Q: The target is a DUF2442 domain-containing protein from Alphaproteobacteria: MFESVIKAKHIDGYKIWLTFDDGSAGEIDLTRSLKNRGGVFRPLRNMEYFKKFKIENDTLSWNNGADLAPEFLYEMLKKETKNKTNLTKHA

The starting antibody Fv, numbered sequentially along each chain, is: VH: QVQLVQSGGGLVQPGGSLRVSCAASGFNSRKSWMDWVRQAPGKGFEWVGRSRKETDGFTTEYAASVRGRFTISRHTSEDLLYLELNTVKTEDTAVYFCARLHIIYRGNGPPQVYLAIWGQGTMVTVSS VL: DIQMTQSPSSVSASVGDRVIITCRASQGINNYLAWYQQKPGRAPRLLIYDASTLESGVPSRFSGRGSGTEFTLTINSLQPEDFATYYCQQARSSPLTFGGGTKVEIK

In silico complex, binder last:
């Protein structure tokens, strides 16, 4: 299966509104994704650098070579922070 | 140009069956969620059902008024969407529209769905 | 099921007029509302989703407002191509439900 990111807009903090080529759209929150990633992702912890994302090769990308797989972003779009919150309440 | 082209329909007697087809142009409909919606003559719209996309297993959902009588399916190799109307009743008389969905995921429940692109409509008349 | 009620059922207007159409939900639907335009014998066209977001290619004379249970579609400076029937649709819960329509006619 092939989903492509065709549009991205910064919302607030590490939240981005994404639009995919299958007609899906919505907000994702990259806070957790960036917290434990190293290498080329470390500069993304700086908010001014994070905001300079672009769409390249059908996904979110940054000038330092960091990118996120479209499949990862799509699954994140479908999986919600609510699921994490519910698990915390039950744990 | 992105569009939906419908075919099929016509006159059918109560208790009969027929199929309406929907073909995508300018996009891969198998990669999209698709709805069927109907409009009785001179009336508003009623949602009929939904087919999710190929990677969701083409799972379906139906309005209570048609569940068990109508079937939504896909032609796996030709990007066609079908609506099979079985055991039809006079209240099924309507123009049937297929639509490509705009889906908004918000992270706190089921996504919101809007009907972004509509086919031209297919008249189905159920009459003795 | 969420019932959607539109008013007025019809309006007669002249080119250049401002037209306001109201849609009311039987329960709160946040801003999960769309507006569609349908001309006789034609497929509907999505104008607005999420109550106020204009679909691509839709003229800016169309605008939407509202949240909760009450919503409006406004057509500023009505044009000849705007004579049509307009429908709202809630996207809060399944099944999707529509308003009864508002026919905008030439005066």
């Amino acid at each position: 299966m092939f989903e492509s990111v065709i549009k991205a807009k910064h919302i607030d903090g590490y939240k981005i509104w994404l639009t995919f080529d299958d007609g899906s759209a919505g907000e994702i929150d990259l806070t957790r994704s960036l917290k434990n990633r190293g290498g080329v992702f470390r500069p993304l912890r700086n908010m001014e650098y994070f905001k300079k994302f672009k769409i390249e090769n059908d996904t979110l990308s940054w000038n330092n070579g960091a990118d996120l797989a479209p499949e990862f972003l799509y699954e994140m779009l479908k999986k919600e922070t609510k699921n994490k919150t519910n698990l915390t309440k039950h744990a | 140009q992105v569009q939906l082209v419908q075919s099929g329909g016509g006159l059918v007697q109560p208790g009969g069956s027929l199929r309406v087809s929907c073909a995508a142009s300018g996009f891969n409909s198998r990669k999209s969620w698709m709805d069927w919606v109907r409009q009785a003559p001179g009336k508003g719209f009623e949602w009929v059902g939904r087919s999710r996309k190929e990677t969701d297993g083409f799972t379906t959902e139906y309005a209570a008024s048609v569940r068990g009588r109508f079937t939504i399916s896909r032609h796996t190799s030709e990007d066609l969407l079908y609506l099979e109307l079985n055991t039809v009743k006079t209240e099924d008389t309507a123009v049937y529209f297929c639509a490509r969905l705009h889906i908004i995921y918000r992270g706190n429940g089921p996504p919101q769905v809007y009907l972004a692109i509509w086919g031209q409509g297919t008249m189905v008349t159920v009459s003795s | 099921d969420i019932q959607m009620t539109q008013s007025p059922s019809s309006v007669s207007a002249s080119v250049g007029d401002r037209v306001i159409i109201t849609c009311r939900a039987s329960q709160g639907i946040n801003n999960y509302l769309a507006w569609y335009q349908q001309k006789p014998g034609r497929a509907p066209r999505l104008l607005i989703y999420d109550a106020s977001t204009l679909e691509s290619g839709v003229p800016s004379r169309f605008s939407g407002r509202g949240s909760g249970t009450e919503f409006t579609l406004t057509i500023n400076s009505l044009q000849p191509e705007d004579f049509a029937t307009y429908y709202c649709q809630q996207a809060r819960s399944s099944p999707l439900t529509f308003g009864g329509g508002t026919k905008v006619e030439i005066k």

A: Every structure and binding verdict here comes from computation rather than experiment.

Q: Heavy K53R + R100Y changes residues with no reliable contacts, since the starting pose is uncertain. Is it a better predicted binder?

A: Yes, and it becomes the running best. Heavy R53 forms a salt bridge with target D22 and hydrogen-bonds to Y74, though near positive K78. Heavy Y100 hydrogen-bonds to the target backbone at D21 and G23. Either replacement could be anchoring the pose.

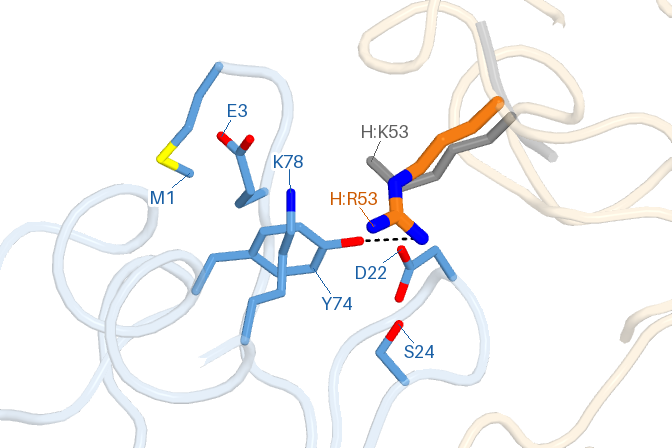
Heavy K53R near target D22, Y74 and K78, with the old side chain gray, the new orange and target residues blue. The close-ups each come from a single predicted structure, whose polar contacts are dashed; only those that persist from model to model count as bonds in the text.

Q: Heavy G107 grazes target K79. Does G107Q change the predicted hold?

A: Yes, it loses hold, and the pose becomes uncertain. The loop may need glycine's flexibility in this setting.

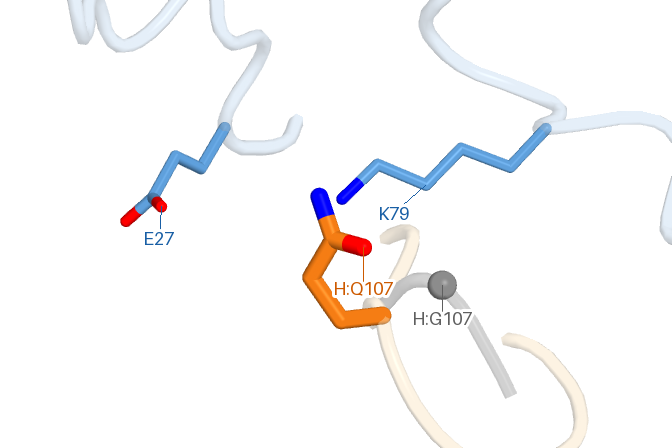
Heavy G107Q overlaid on the earlier pose, near target E27 and K79.

Q: Heavy S32 brushes target D22, and heavy L101 brushes D22 and G23. How would you categorise S32D + L101F?

A: Strongly affinity-reducing in the prediction, with no settled pose. Aspartate may repel target D22, or phenylalanine may crowd the site.

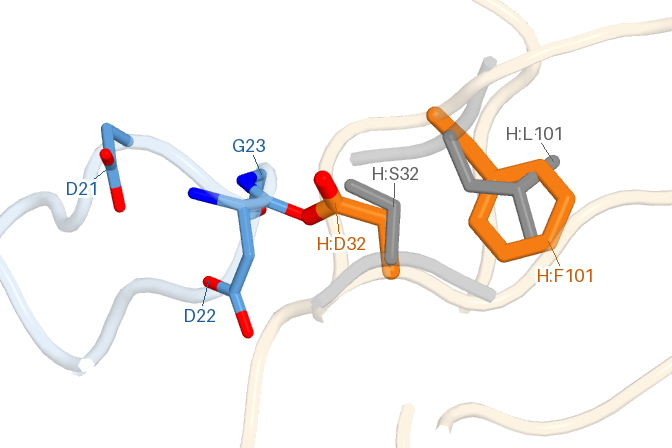
Heavy S32D + L101F overlaid on the earlier pose, near target D21, D22 and G23.

Q: Heavy W33 makes no lasting contact, and heavy G107 grazes target K79. Is W33R + G107Q harmful or helpful?

A: Very helpful, as modelled, and both are kept. The pose shifts: heavy R33 pairs with target D22 and hydrogen-bonds to S24 and Y74, heavy Q107 hydrogen-bonds to target E27, and heavy R53 gains target E3. Since G107Q alone hurt, arginine meeting this acidic patch probably drives the gain.

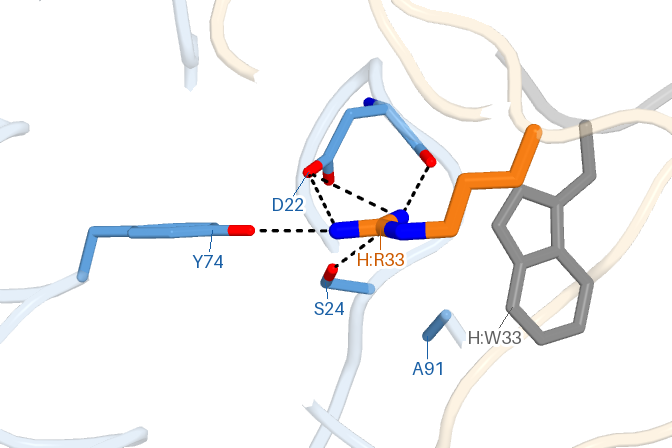
Heavy W33R near target D22, S24, Y74 and A91.

Q: Heavy Y105 rests against target S24, L77 and K78, with a backbone hydrogen bond to A25. Does Y105F make a better predicted binder?

A: Yes, and it carries forward. Phenylalanine keeps those contacts and adds target T81 and A91. Shedding the hydroxyl probably suits the greasy surface around L77.

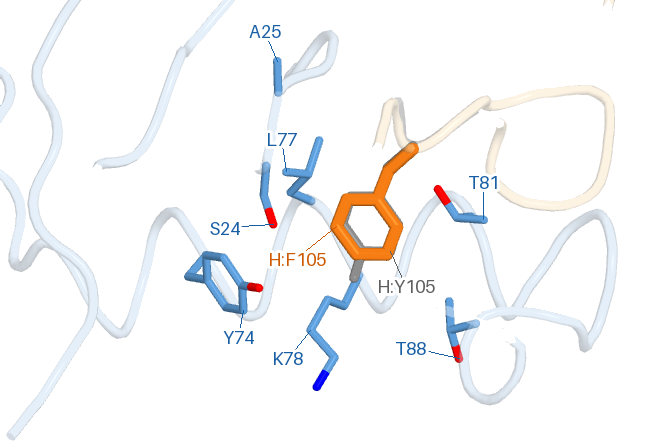
Heavy Y105F near target S24, A25, L77, K78 and T81.

Q: Heavy N28 skims target M1, and heavy R52 skims target K89, H90 and A91. Does N28R + R52K alter the modelled grip?

A: Yes, it weakens greatly. Heavy R28 finds no stable partner. Heavy K52 engages target K89 and H90, but heavy K31 loses packing against target D21 and D22, apparently a poor trade.

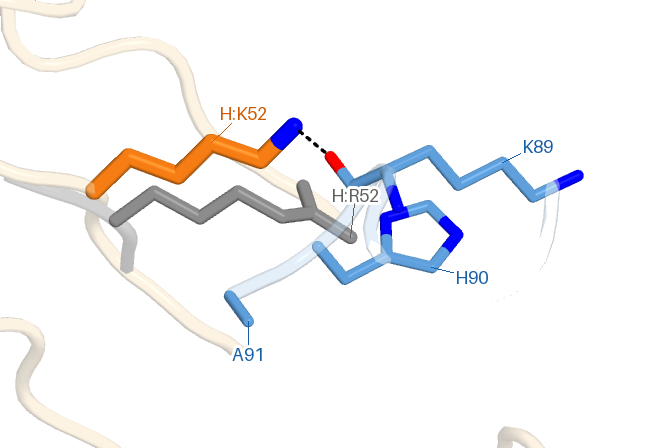
Heavy R52K near target K89, H90 and A91.

Q: Heavy R33 bonds with target D22, S24 and Y74. Where does R33Q fall?

A: It is predicted to be strongly affinity-reducing. Glutamine makes no lasting contact, and heavy K31 loses packing too. This position seems to need arginine's charge and reach.

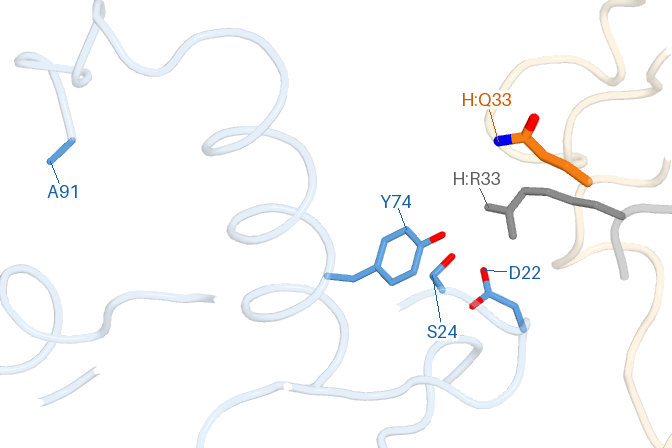
Heavy R33Q near target D22, S24 and Y74.

Q: Heavy D56 has no stable partner, and heavy H102 lies against target G23. Does D56E + H102F help or harm?

A: It helps the computed complex and becomes the running best. The longer heavy E56 reaches target K78 for a salt bridge, while heavy F102 sits against target A25. Either may outweigh heavy R33 losing hydrogen bonds to target S24 and the D22 backbone.

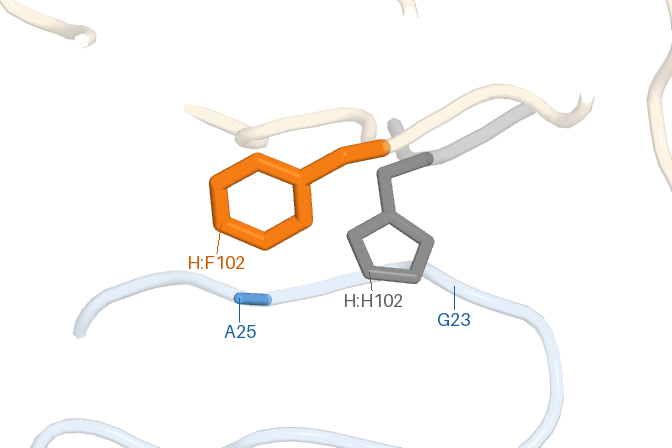
Heavy H102F near target G23 and A25.

Q: Heavy Y100 touches and hydrogen-bonds to target G23, and heavy R106 bonds through its backbone to target T81. Is Y100R + R106V a better predicted binder?

A: No, a poorer one. Heavy V106 keeps the backbone bond, but heavy R100 switches to the target D21 backbone, and heavy F102 leaves target A25. That lost packing may be the cost.

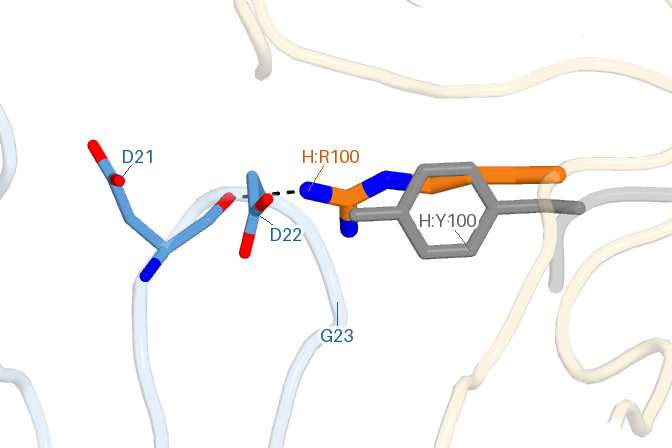
Heavy Y100R near target D21, D22 and G23.

Q: Heavy R53 bonds with target E3, D22 and Y74, and heavy F102 touches target A25. Does R53S + F102D hold differently?

A: Yes, predicted binding drops sharply, leaving no dependable pose. Serine cannot form those salt bridges, and aspartate puts charge at a nonpolar contact; either could be responsible.

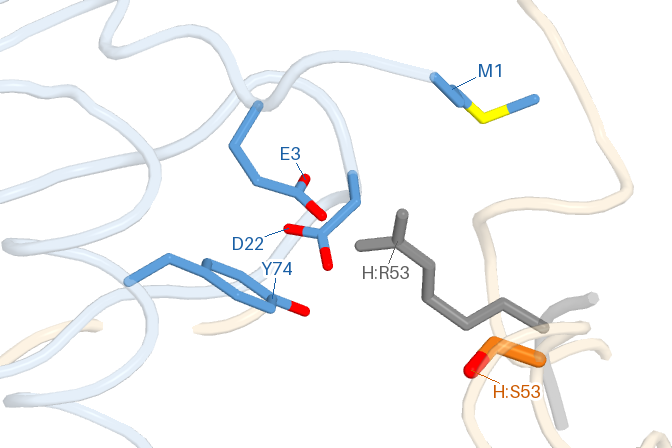
Heavy R53S overlaid on the earlier pose, near target E3, D22 and Y74.

Q: Heavy K31 pairs with target D21, bonds to the F2 backbone and touches M1 and D22. Heavy L101 brushes target D22 and G23. Which category fits K31H + L101T?

A: Strongly affinity-reducing, by prediction. Heavy H31 retains only target M1, while heavy T101 stays marginal, suggesting that losing lysine's bonds matters most.

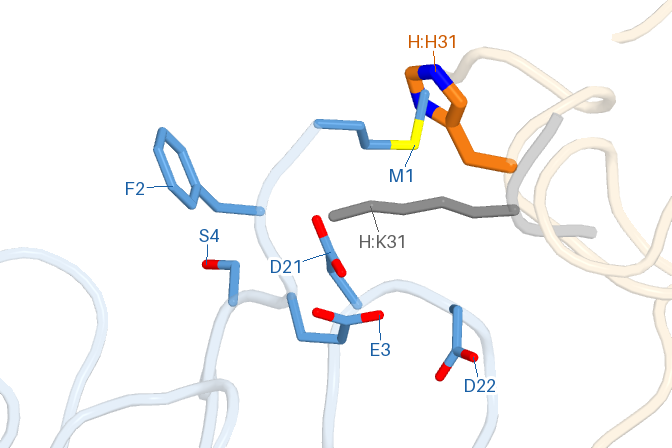
Heavy K31H near target M1, F2, D21 and D22.

Q: Heavy L101 still brushes target D22 and G23, while heavy F105 meets target S24, L77, K78 and the A25 backbone. Is L101Y + F105P helpful or harmful?

A: Very harmful in the model, and the pose is unresolved. Proline lacks both an aromatic ring and a backbone NH for hydrogen bonding, though tyrosine could also crowd position 101.

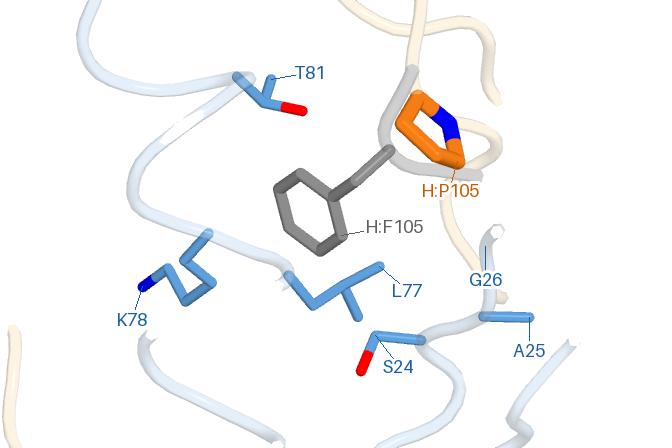
Heavy F105P overlaid on the earlier pose, near target S24, A25, L77 and K78.

Q: Heavy F105Y + R106T alters that same ring and the residue whose backbone bonds to target T81. Does it beat the running best?

A: No, it is a poorer predicted binder. Both positions keep their contacts, so these don't explain the decline, although it fits the earlier preference for phenylalanine.

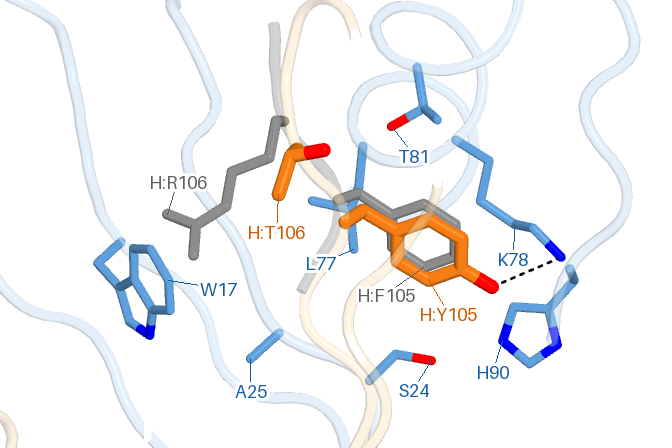
Heavy F105Y + R106T near target S24, A25, L77, K78 and T81.

Q: Heavy K31 contacts target M1, F2, D21 and D22. Does K31I change the expected hold?

A: Yes, it loses a great deal. Isoleucine still touches target D21 and D22 but forms neither the salt bridge nor the F2 hydrogen bond. As with histidine, the missing positive tip is the likely cause.

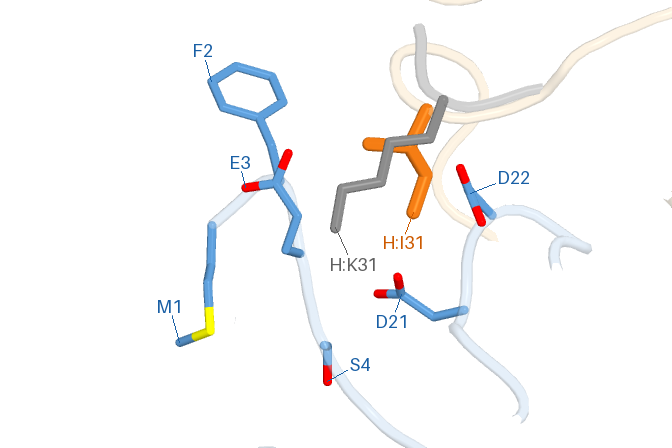
Heavy K31I near target M1, F2, D21 and D22.

Q: Heavy R33 bonds with target D22 and Y74, and heavy F105 lies against target S24, L77 and K78. How is R33E + F105L classed?

A: As strongly affinity-reducing in the prediction, without a reliable pose. Glutamate would probably repel target D22, so leucine's own effect remains unclear.

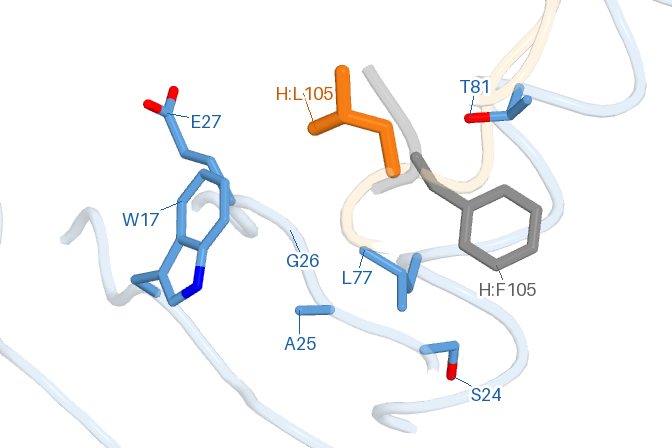
Heavy F105L overlaid on the earlier pose, near target S24, A25 and L77.

Q: Heavy E56 pairs with target K78, and heavy I104 rests on target W17. Does E56N + I104L harm or help?

A: It harms the modelled complex badly, and no clear pose emerges. Asparagine gives up the salt bridge, and leucine's different branching may fit target W17 less well.

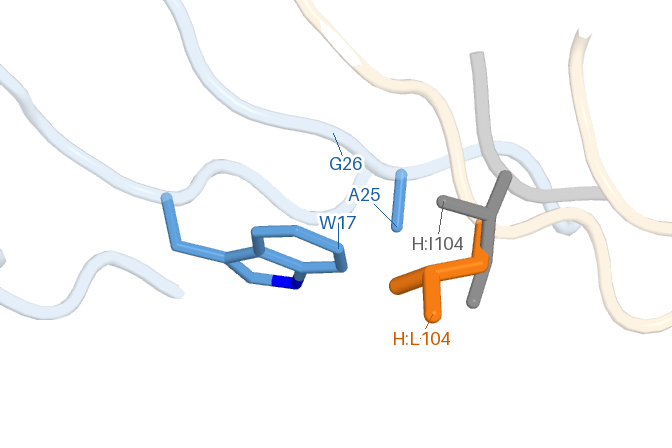
Heavy I104L overlaid on the earlier pose, near target W17, A25 and G26.

Q: The backbone of heavy I103 hydrogen-bonds to target G23 and A25. Is I103F a better predicted binder?

A: No, far poorer, with an uncertain pose. Isoleucine's beta-branching may support the extended backbone those bonds need, or the ring may not fit.

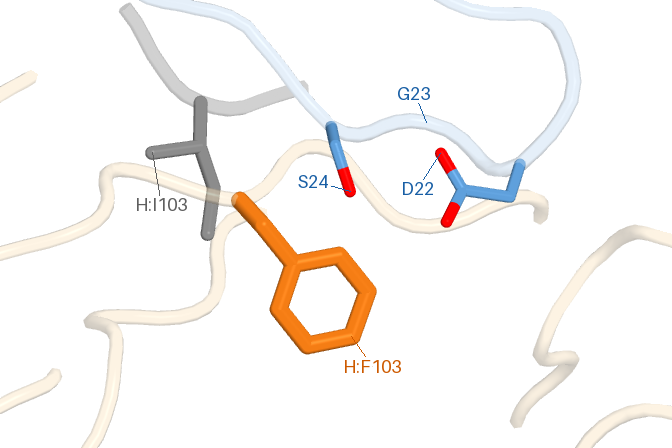
Heavy I103F overlaid on the earlier pose, near target D22, G23 and S24.

Q: Which design is best overall?

A: Heavy W33R + K53R + D56E + R100Y + H102F + Y105F + G107Q has a confident modelled interface and is predicted to bind far better than the start: VH: QVQLVQSGGGLVQPGGSLRVSCAASGFNSRKSRMDWVRQAPGKGFEWVGRSRRETEGFTTEYAASVRGRFTISRHTSEDLLYLELNTVKTEDTAVYFCAYLFIIFRQNGPPQVYLAIWGQGTMVTVSS VL: DIQMTQSPSSVSASVGDRVIITCRASQGINNYLAWYQQKPGRAPRLLIYDASTLESGVPSRFSGRGSGTEFTLTINSLQPEDFATYYCQQARSSPLTFGGGTKVEIK

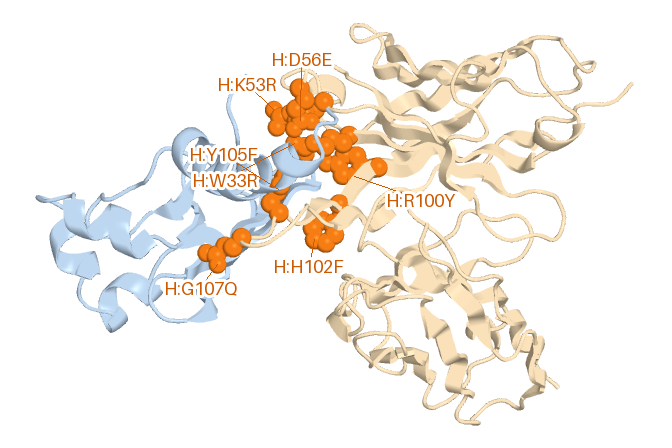
The final complex, with the target pale blue, the binder pale orange and changed side chains as orange spheres.

Q: What does this target want from a binder?

A: The predictions favor long, positive side chains at heavy 31, 33 and 53, facing target E3, D21 and D22, and glutamate at heavy 56 opposite target K78. They also favor a heavy CDR3 that pairs its backbone with target G23 and A25, keeping heavy I103, with heavy Y100 against target G23, heavy F102 against target A25, heavy I104 against target W17 and heavy F105 against target L77. Support is firmest for heavy K31, R33, I103 and F105, where single replacements isolate the effect.

They disfavor removing those positive charges, placing acids near target D22, or putting an aromatic ring at heavy 103. Aromatics at heavy 101 and proline at heavy 105 also look risky, though they appear only in paired replacements.